# Designing a minibinder for a cytochrome b5 heme-binding domain

The target is a cytochrome b5 heme-binding domain-containing protein from Flustrina.

Target sequence: MQAVSERLFSRKEVSQHCEPHSCWVVVNNTVYDLTEFIYKHPAGEDMILEHAGLDCTSVFQDVGHSKNARNLLAKYKIGLLTEEERTSTVQT

Starting binder: SNARKEKKERLEKIMDKKIAKMVKKLKPLAETPDDRLMLEFMRMELYQELEELIDENLDKSDEEIEEMFDEILEEDEKEFEEKLKELKKKRQ

Modelled complex:
């Protein structure tokens, strides 16, 4: 089976997924669907729902030296932001 | 097997309770929405790490696995508190 190209999402589309039954976030120009995590581990969902549908890159970068943080979201990835909406991910 | 599935489910319930206890302790320290999102990313990381730990250690007793949970949770709790101190210092 051949891999399909990356799906592309606008920030407006991501922002529509801001509820427990459909919760997406943007981190480093990448779109993640966290709905399954919330369903499986609902205690604490209020903390992610404050940022549901939004860009969480700066907070994730604050976590970003953990060895596990680099792979934390990988299984939730659903695609990328459209190229015109991408921001620089260079860290200083 | 059914025995291994039942052990995993039992340990996942213990994991859930221990993570919830730690989050309850740390949540008052997470004063801003960004602090709370950082705590949520840590919670996600812990579930991923502890679920892998269960899968890798099914041959050990429940008590041994629970002790491994406690060691990881204690370390992550300390690291989160230290990270918050750094961030609050930058805000001043």
């Amino acid at each position: 089976m051949q891999a399909v190209s990356e799906r592309l999402f606008s920030r407006k589309e991501v922002s529509q997924h801001c509820e427990p039954h459909s919760c997406w976030v943007v981190v480093n120009n990448t779109v993640y669907d966290l709905t399954e995590f919330i369903y499986k581990h609902p205690a604490g969902e209020d903390m992610i729902l404050e940022h549901a549908g939004l860009d969480c890159t700066s907070v994730f970068q604050d976590v970003g030296h953990s060895k596990n943080a680099r792979n934390l979201l990988a299984k939730y990835k659903i695609g990328l932001l459209t190229e015109e909406e991408r921001t620089s991910t260079v860290q200083t | 097997s059914n025995a291994r599935k039942e052990k995993k489910e039992r340990l996942e319930k213990i994991m859930d309770k221990k993570i919830a206890k730690m989050v309850k302790k740390l949540k008052p320290l997470a004063e801003t929405p960004d602090d709370r999102l950082m705590l949520e990313f840590m919670r996600m990381e812990l579930y991923q790490e502890l679920e892998e730990l269960i899968d890798e250690n099914l041959d050990k007793s429940d008590e041994e696995i629970e002790e491994m949970f406690d060691e990881i949770l204690e370390e992550d709790e300390k690291e989160f508190e230290e990270k918050l101190k750094e961030l609050k210092k930058k805000r001043q």

All structures and binding effects here are computed estimates that still need experimental confirmation.

1. Does a binder carrying Leu37 to Ile and Lys83 to Met bind more tightly than the starting design, our first baseline? No, predicted binding is far weaker. Leu37, on the binder's second helix, nestles among the target's Ile48, His51, Cys56 and Val59, while Lys83, on the third, lies against target Asp62. The variant has no reliable bound position. Isoleucine's branching near the backbone may fit poorly, or the lost positive charge may matter, but this step cannot separate the two. Neither replacement is kept.

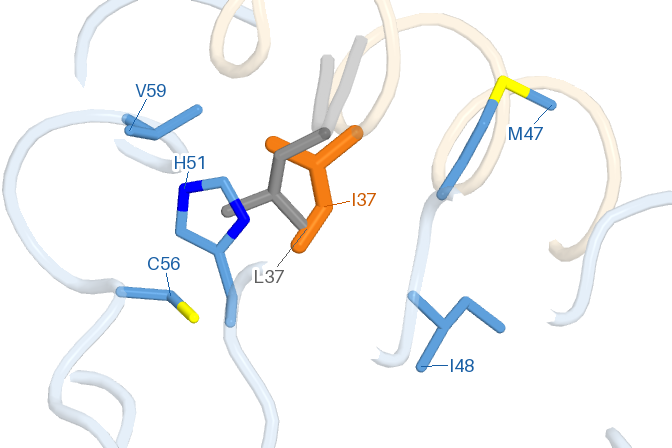
Leu37 to Ile, with the old side chain in gray, the new one in orange, and target Met47, Ile48, His51, Cys56 and Val59 in blue. These views use one predicted model apiece and draw its polar contacts as dashes; the text goes by what most predictions agree on, which may be fewer bonds.

2. Do Leu37 to Tyr and Tyr47 to Thr weaken binding? Yes, severely, by prediction, so the baseline stands. Binder Tyr47, also on the second helix, normally meets the rings of target Phe37 and His41, but this variant cannot be placed with confidence. Threonine may be too short for that job, and tyrosine too bulky for the Leu37 pocket. Both setbacks involve Leu37, although neither isolates it.

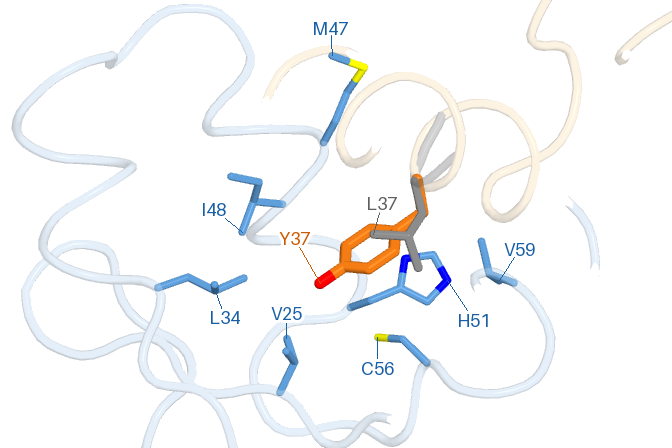
Leu37 to Tyr, among target residues including Ile48, His51, Cys56 and Val59.

3. Can you tell whether Lys27 to Arg improves or worsens binding? Neither; the prediction looks neutral. From the binder's first helix, either side chain forms a salt bridge with target Asp46 and rests against target Met47. Both are long and positively charged, which probably makes them interchangeable here. The baseline keeps lysine.

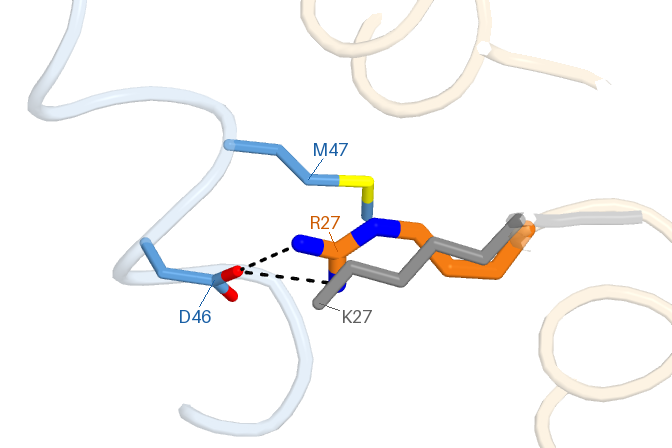
Lys27 to Arg, beside target Asp46 and Met47.

4. What happens when the binder carries Pro33 to Phe and Phe41 to Ser? Predicted binding deteriorates sharply, and both are discarded. On the second helix, Pro33 touches target Glu50, and Phe41 sits among target Cys56, Val59, Phe60, Val63 and Leu72. No convincing complex emerges after the replacements. A small, polar serine would plausibly leave that hydrophobic pocket empty, though the new bulk at position 33 could also contribute.

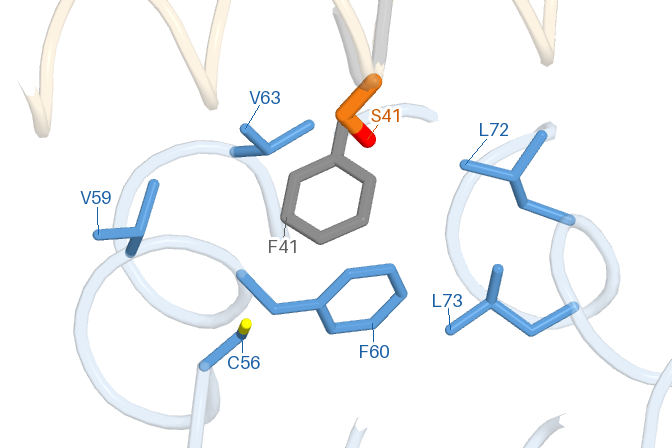
Phe41 to Ser, overlaid on the baseline's pose, with target Cys56, Val59, Phe60, Val63, Leu72 and Leu73.

5. Do Glu45 to Gly and Lys90 to Arg sacrifice binding strength? No, predicted strength improves, and both enter the baseline. Glu45, on the second helix, hydrogen-bonds to target Ser66 and leans on Asn68, whereas glycine only grazes target Asn68 and Ala69. On the third helix, Lys90 has no lasting partner, but arginine forms a salt bridge with target Asp62. Binder Gln48 also settles against target Asn68, Asn71 and Leu72, while binder Phe41 and Met44 lose target Leu72 and Tyr76, respectively. The gain could come from the new charge pair, the room glycine leaves, or both.

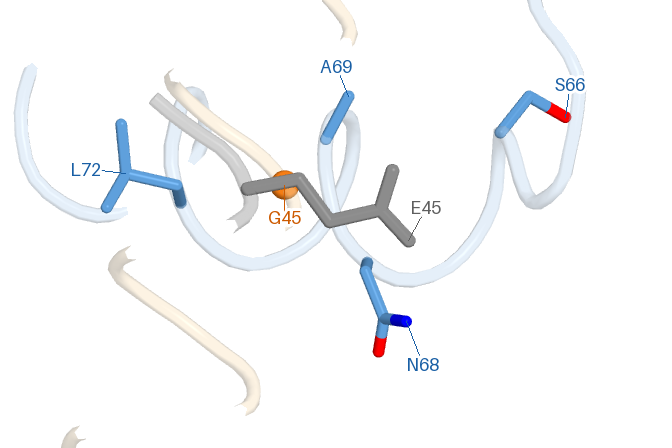
Glu45 to Gly, near target Ser66, Asn68, Ala69 and Leu72.

6. What would you expect from Met38 to Val? Expect stronger binding, according to the calculation. Methionine, on the second helix, presses against target Asp62 and Val63, while valine just brushes target Val59 and Val63. Binder Arg43 and Lys83 gain hydrogen bonds to the target backbone at Ala43 and Asp62, respectively, although other contacts go, including a hydrogen bond from binder Glu49 to target Asn68. A more compact side chain may let the surrounding interface seat better. Valine is carried forward.

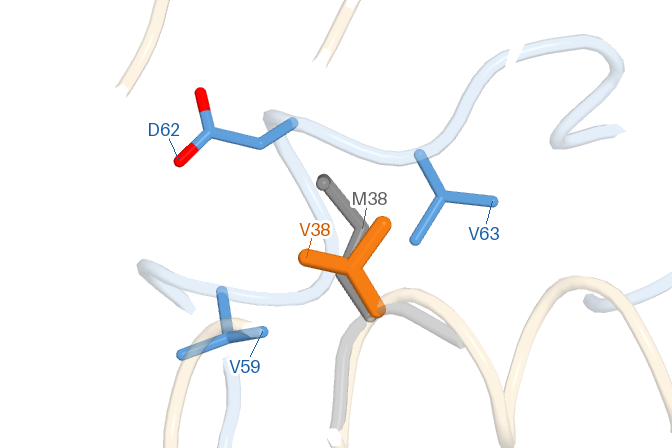
Met38 to Val, facing target Val59, Asp62 and Val63.

7. On this updated baseline, does Lys27 to Arg give tighter binding? No, computed binding is essentially unchanged. Arginine again reproduces lysine's salt bridge to target Asp46 and its contact with Met47, apparently adding nothing. Lysine stays.

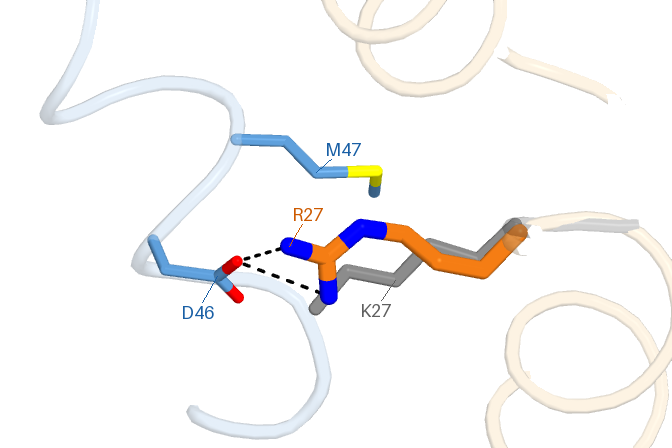
Lys27 to Arg, with target Asp46 and Met47.

8. Does Glu81 to Lys weaken binding? No, it looks unaffected in the prediction. Neither side chain at this third-helix position keeps in touch with the target, which probably explains why even a charge reversal is tolerated. The baseline is unchanged.

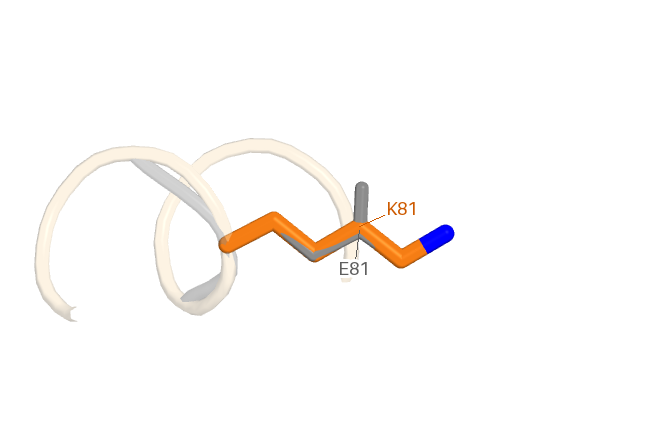
Glu81 to Lys, with no target residue near enough to draw.

9. Does Asp76 to Asn improve or worsen binding? It worsens predicted binding, so aspartate remains. This third-helix position makes no consistent target contact with or without its charge. Elsewhere, binder Phe41 regains target Leu72, while binder Val23, Met44 and Gln48 lose target Met47, Leu34 and Asn68, respectively, among other shifts. These mixed changes do not clearly explain the result.

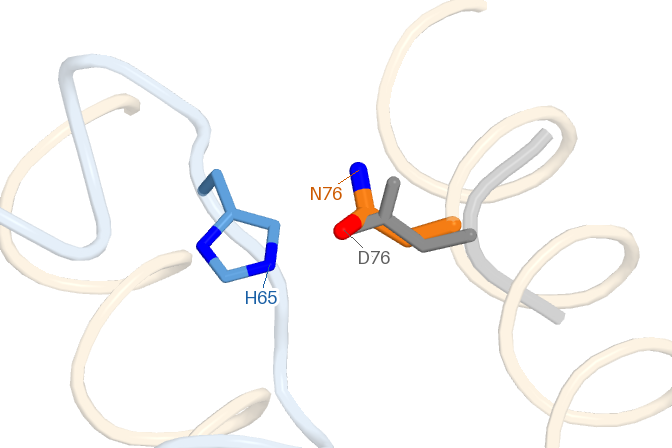
Asp76 to Asn, with target His65.

10. What happens when the binder carries Glu51 to Asp? Modelled binding stays about level. Glutamate, on the second helix, only skims target Lys40 and Lys75, and the shorter aspartate skims Lys75 alone. The charge is preserved, and so faint a contact seems to cost little when lost. The baseline retains glutamate.

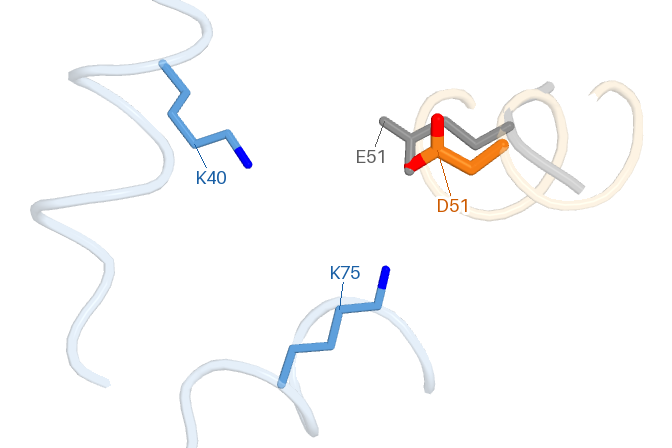
Glu51 to Asp, near target Lys40 and Lys75.

11. Do Arg36 to Tyr and Met44 to Phe sacrifice binding strength? Yes, a great deal of predicted strength is lost, and neither is adopted. Both sit on the second helix, where Arg36 lies along target Met47 and pairs with the charge of Glu50, and Met44 reaches among target Leu34, Phe37, Leu72 and Leu73. The variant finds no dependable docking arrangement. Tyrosine cannot supply the salt bridge, and a rigid ring may not fit where flexible methionine does. Either could be responsible.

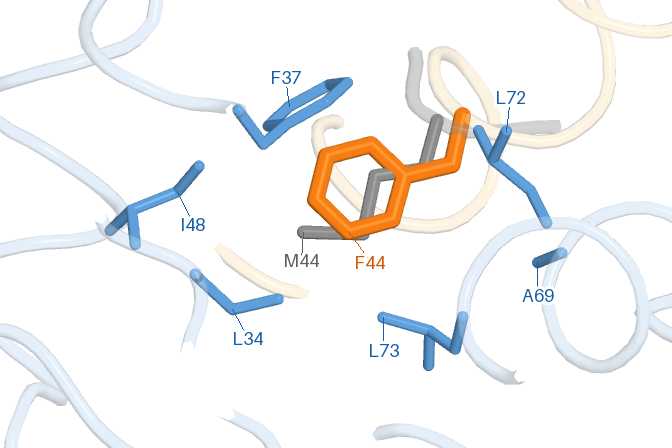
Met44 to Phe, among target Leu34, Phe37, Ile48, Ala69, Leu72 and Leu73.

12. What would you expect from Lys27 to Thr? Expect far weaker binding, as computed. Threonine loses the salt bridge to target Asp46 and scarcely reaches Met47, and binder Val23 loses that methionine too. Since arginine is tolerated here, the position appears to need length and positive charge. We keep lysine.

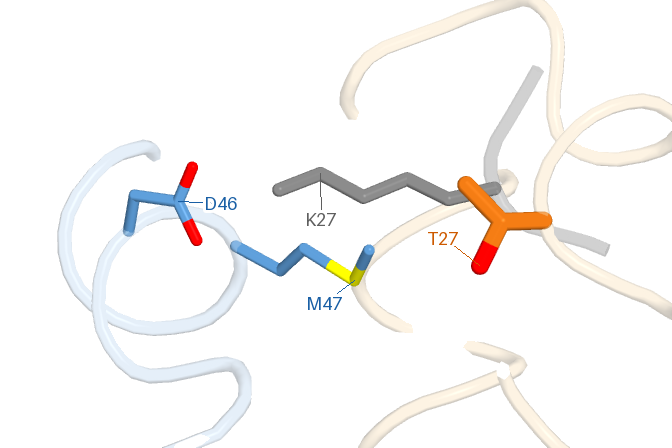
Lys27 to Thr, beside target Asp46 and Met47.

13. Does the Val38 to Ala variant bind more tightly than the baseline? No, predicted binding is much weaker, and valine stays. Alanine does sit against target Val63, but binder Val23 loses target Met47, and binder Arg43 loses its hydrogen bond to the backbone of target Ala43. The local contacts alone do not explain so large a drop. Because valine outperforms both methionine and alanine, an intermediate size may seat the helix best.

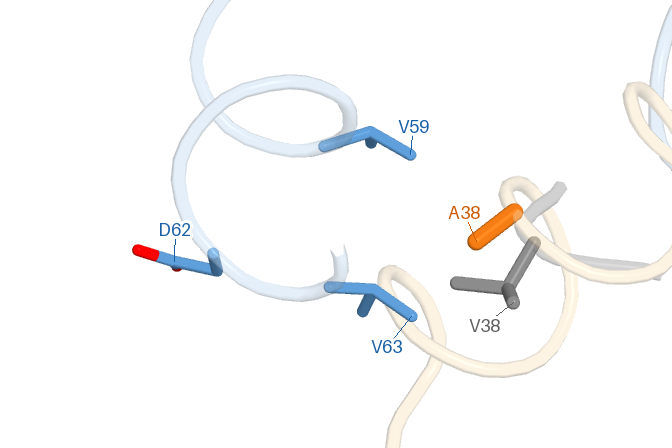
Val38 to Ala, facing target Val59, Asp62 and Val63.

14. Does Asp16 to Ile weaken binding? Yes, the predicted loss is large, so aspartate is retained. From the first helix, it lightly touches target His41, whereas isoleucine finds no stable partner. Binder Val23 and Leu39 also lose target Met47, and binder Arg43 loses target Phe37. A polar group near the histidine may matter more than its slight contact suggests.

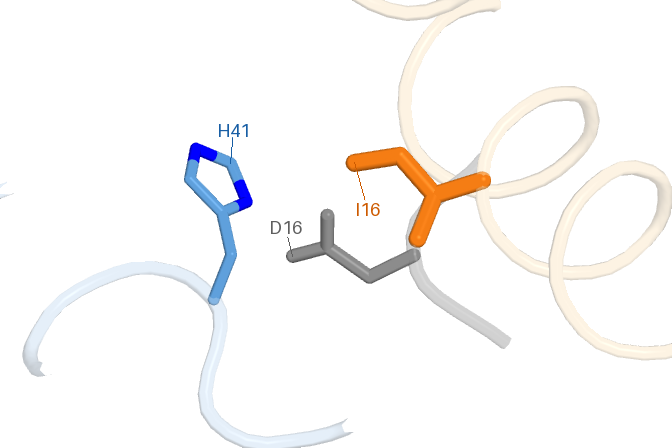
Asp16 to Ile, near target His41.

15. Can you tell whether Leu87 to Asn improves or worsens binding? It worsens it in the calculation, and the baseline stands. Leucine, on the third helix, rests against target Asp62, and asparagine gives up that contact. Leucine's nonpolar surface may help enclose the residue that binder Lys83 and Arg90 also engage.

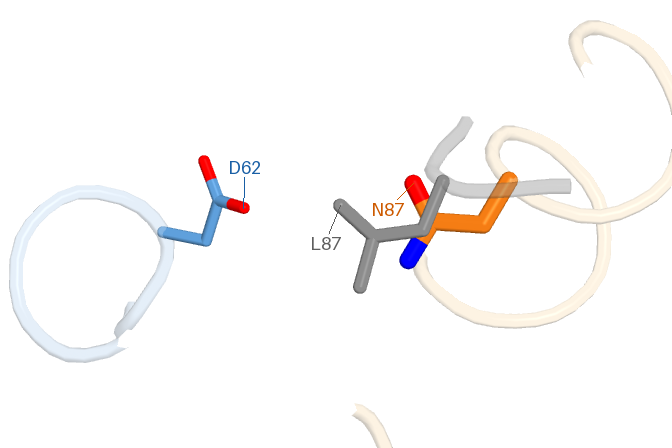
Leu87 to Asn, beside target Asp62.

16. What happens when the binder carries Arg43 to Phe? Predicted binding improves, and the replacement joins the baseline. Arginine, on the second helix, contacts target Phe37 and Gly44 and hydrogen-bonds to the target backbone at His41 and Ala43. Phenylalanine makes no persistent target contact, so its own interactions do not explain the gain. The benefit may be indirect: binder Val38 now sits against target Val59 and Asp62, and binder Val23 moves from target Met47 to Ala43.

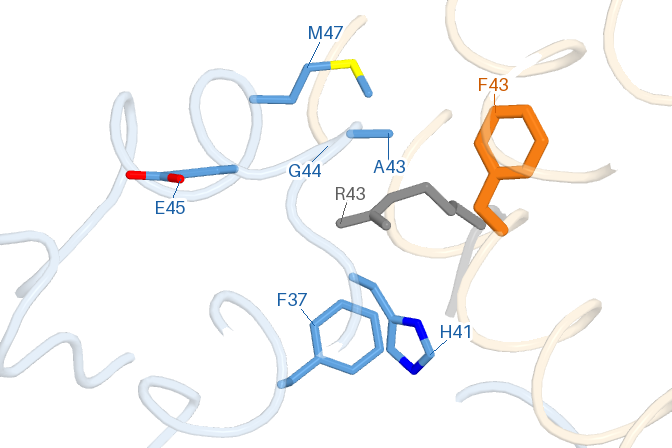
Arg43 to Phe, with target Phe37, His41, Ala43, Gly44, Glu45 and Met47.

The best design combines Met38 to Val, Arg43 to Phe, Glu45 to Gly and Lys90 to Arg. It has a confidently modelled interface and is predicted to bind far better than the starting design.

Final binder: SNARKEKKERLEKIMDKKIAKMVKKLKPLAETPDDRLVLEFMFMGLYQELEELIDENLDKSDEEIEEMFDEILEEDEKEFEEKLKELKKRRQ

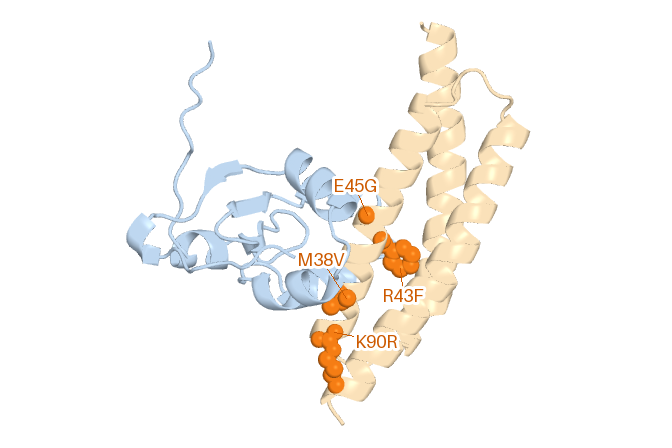
The final complex, with the target in pale blue, the binder in pale orange, and side chains that differ from the start as orange spheres.

So what does this target want from a binder? The predictions favor a helix that lays hydrophobic side chains into its nonpolar surface: binder Leu37 against target His51, Cys56 and Val59, binder Phe41 against target Phe60 and Val63, and binder Met44 and Tyr47 around target Phe37. On that helix they prefer medium-sized valine at 38 and phenylalanine over arginine at 43. Glycine at 45 is supported only together with arginine at 90 on the neighboring helix.

Around this core, the favored design supplies polar partners. A long, positive side chain at binder position 27 meets target Asp46, and binder Arg36 meets target Glu50. Binder Asp16 and Asp34 hydrogen-bond to target His41 and His51, respectively, as binder Gln48 does to target Lys75, while binder Lys83, Leu87 and Arg90 gather around target Asp62.

The predictions argue against threonine at binder position 27, alanine at 38, isoleucine at 16, and asparagine at 76 or 87. They also suggest caution in reshaping Leu37, Phe41 or Met44, although that evidence comes entirely from paired replacements.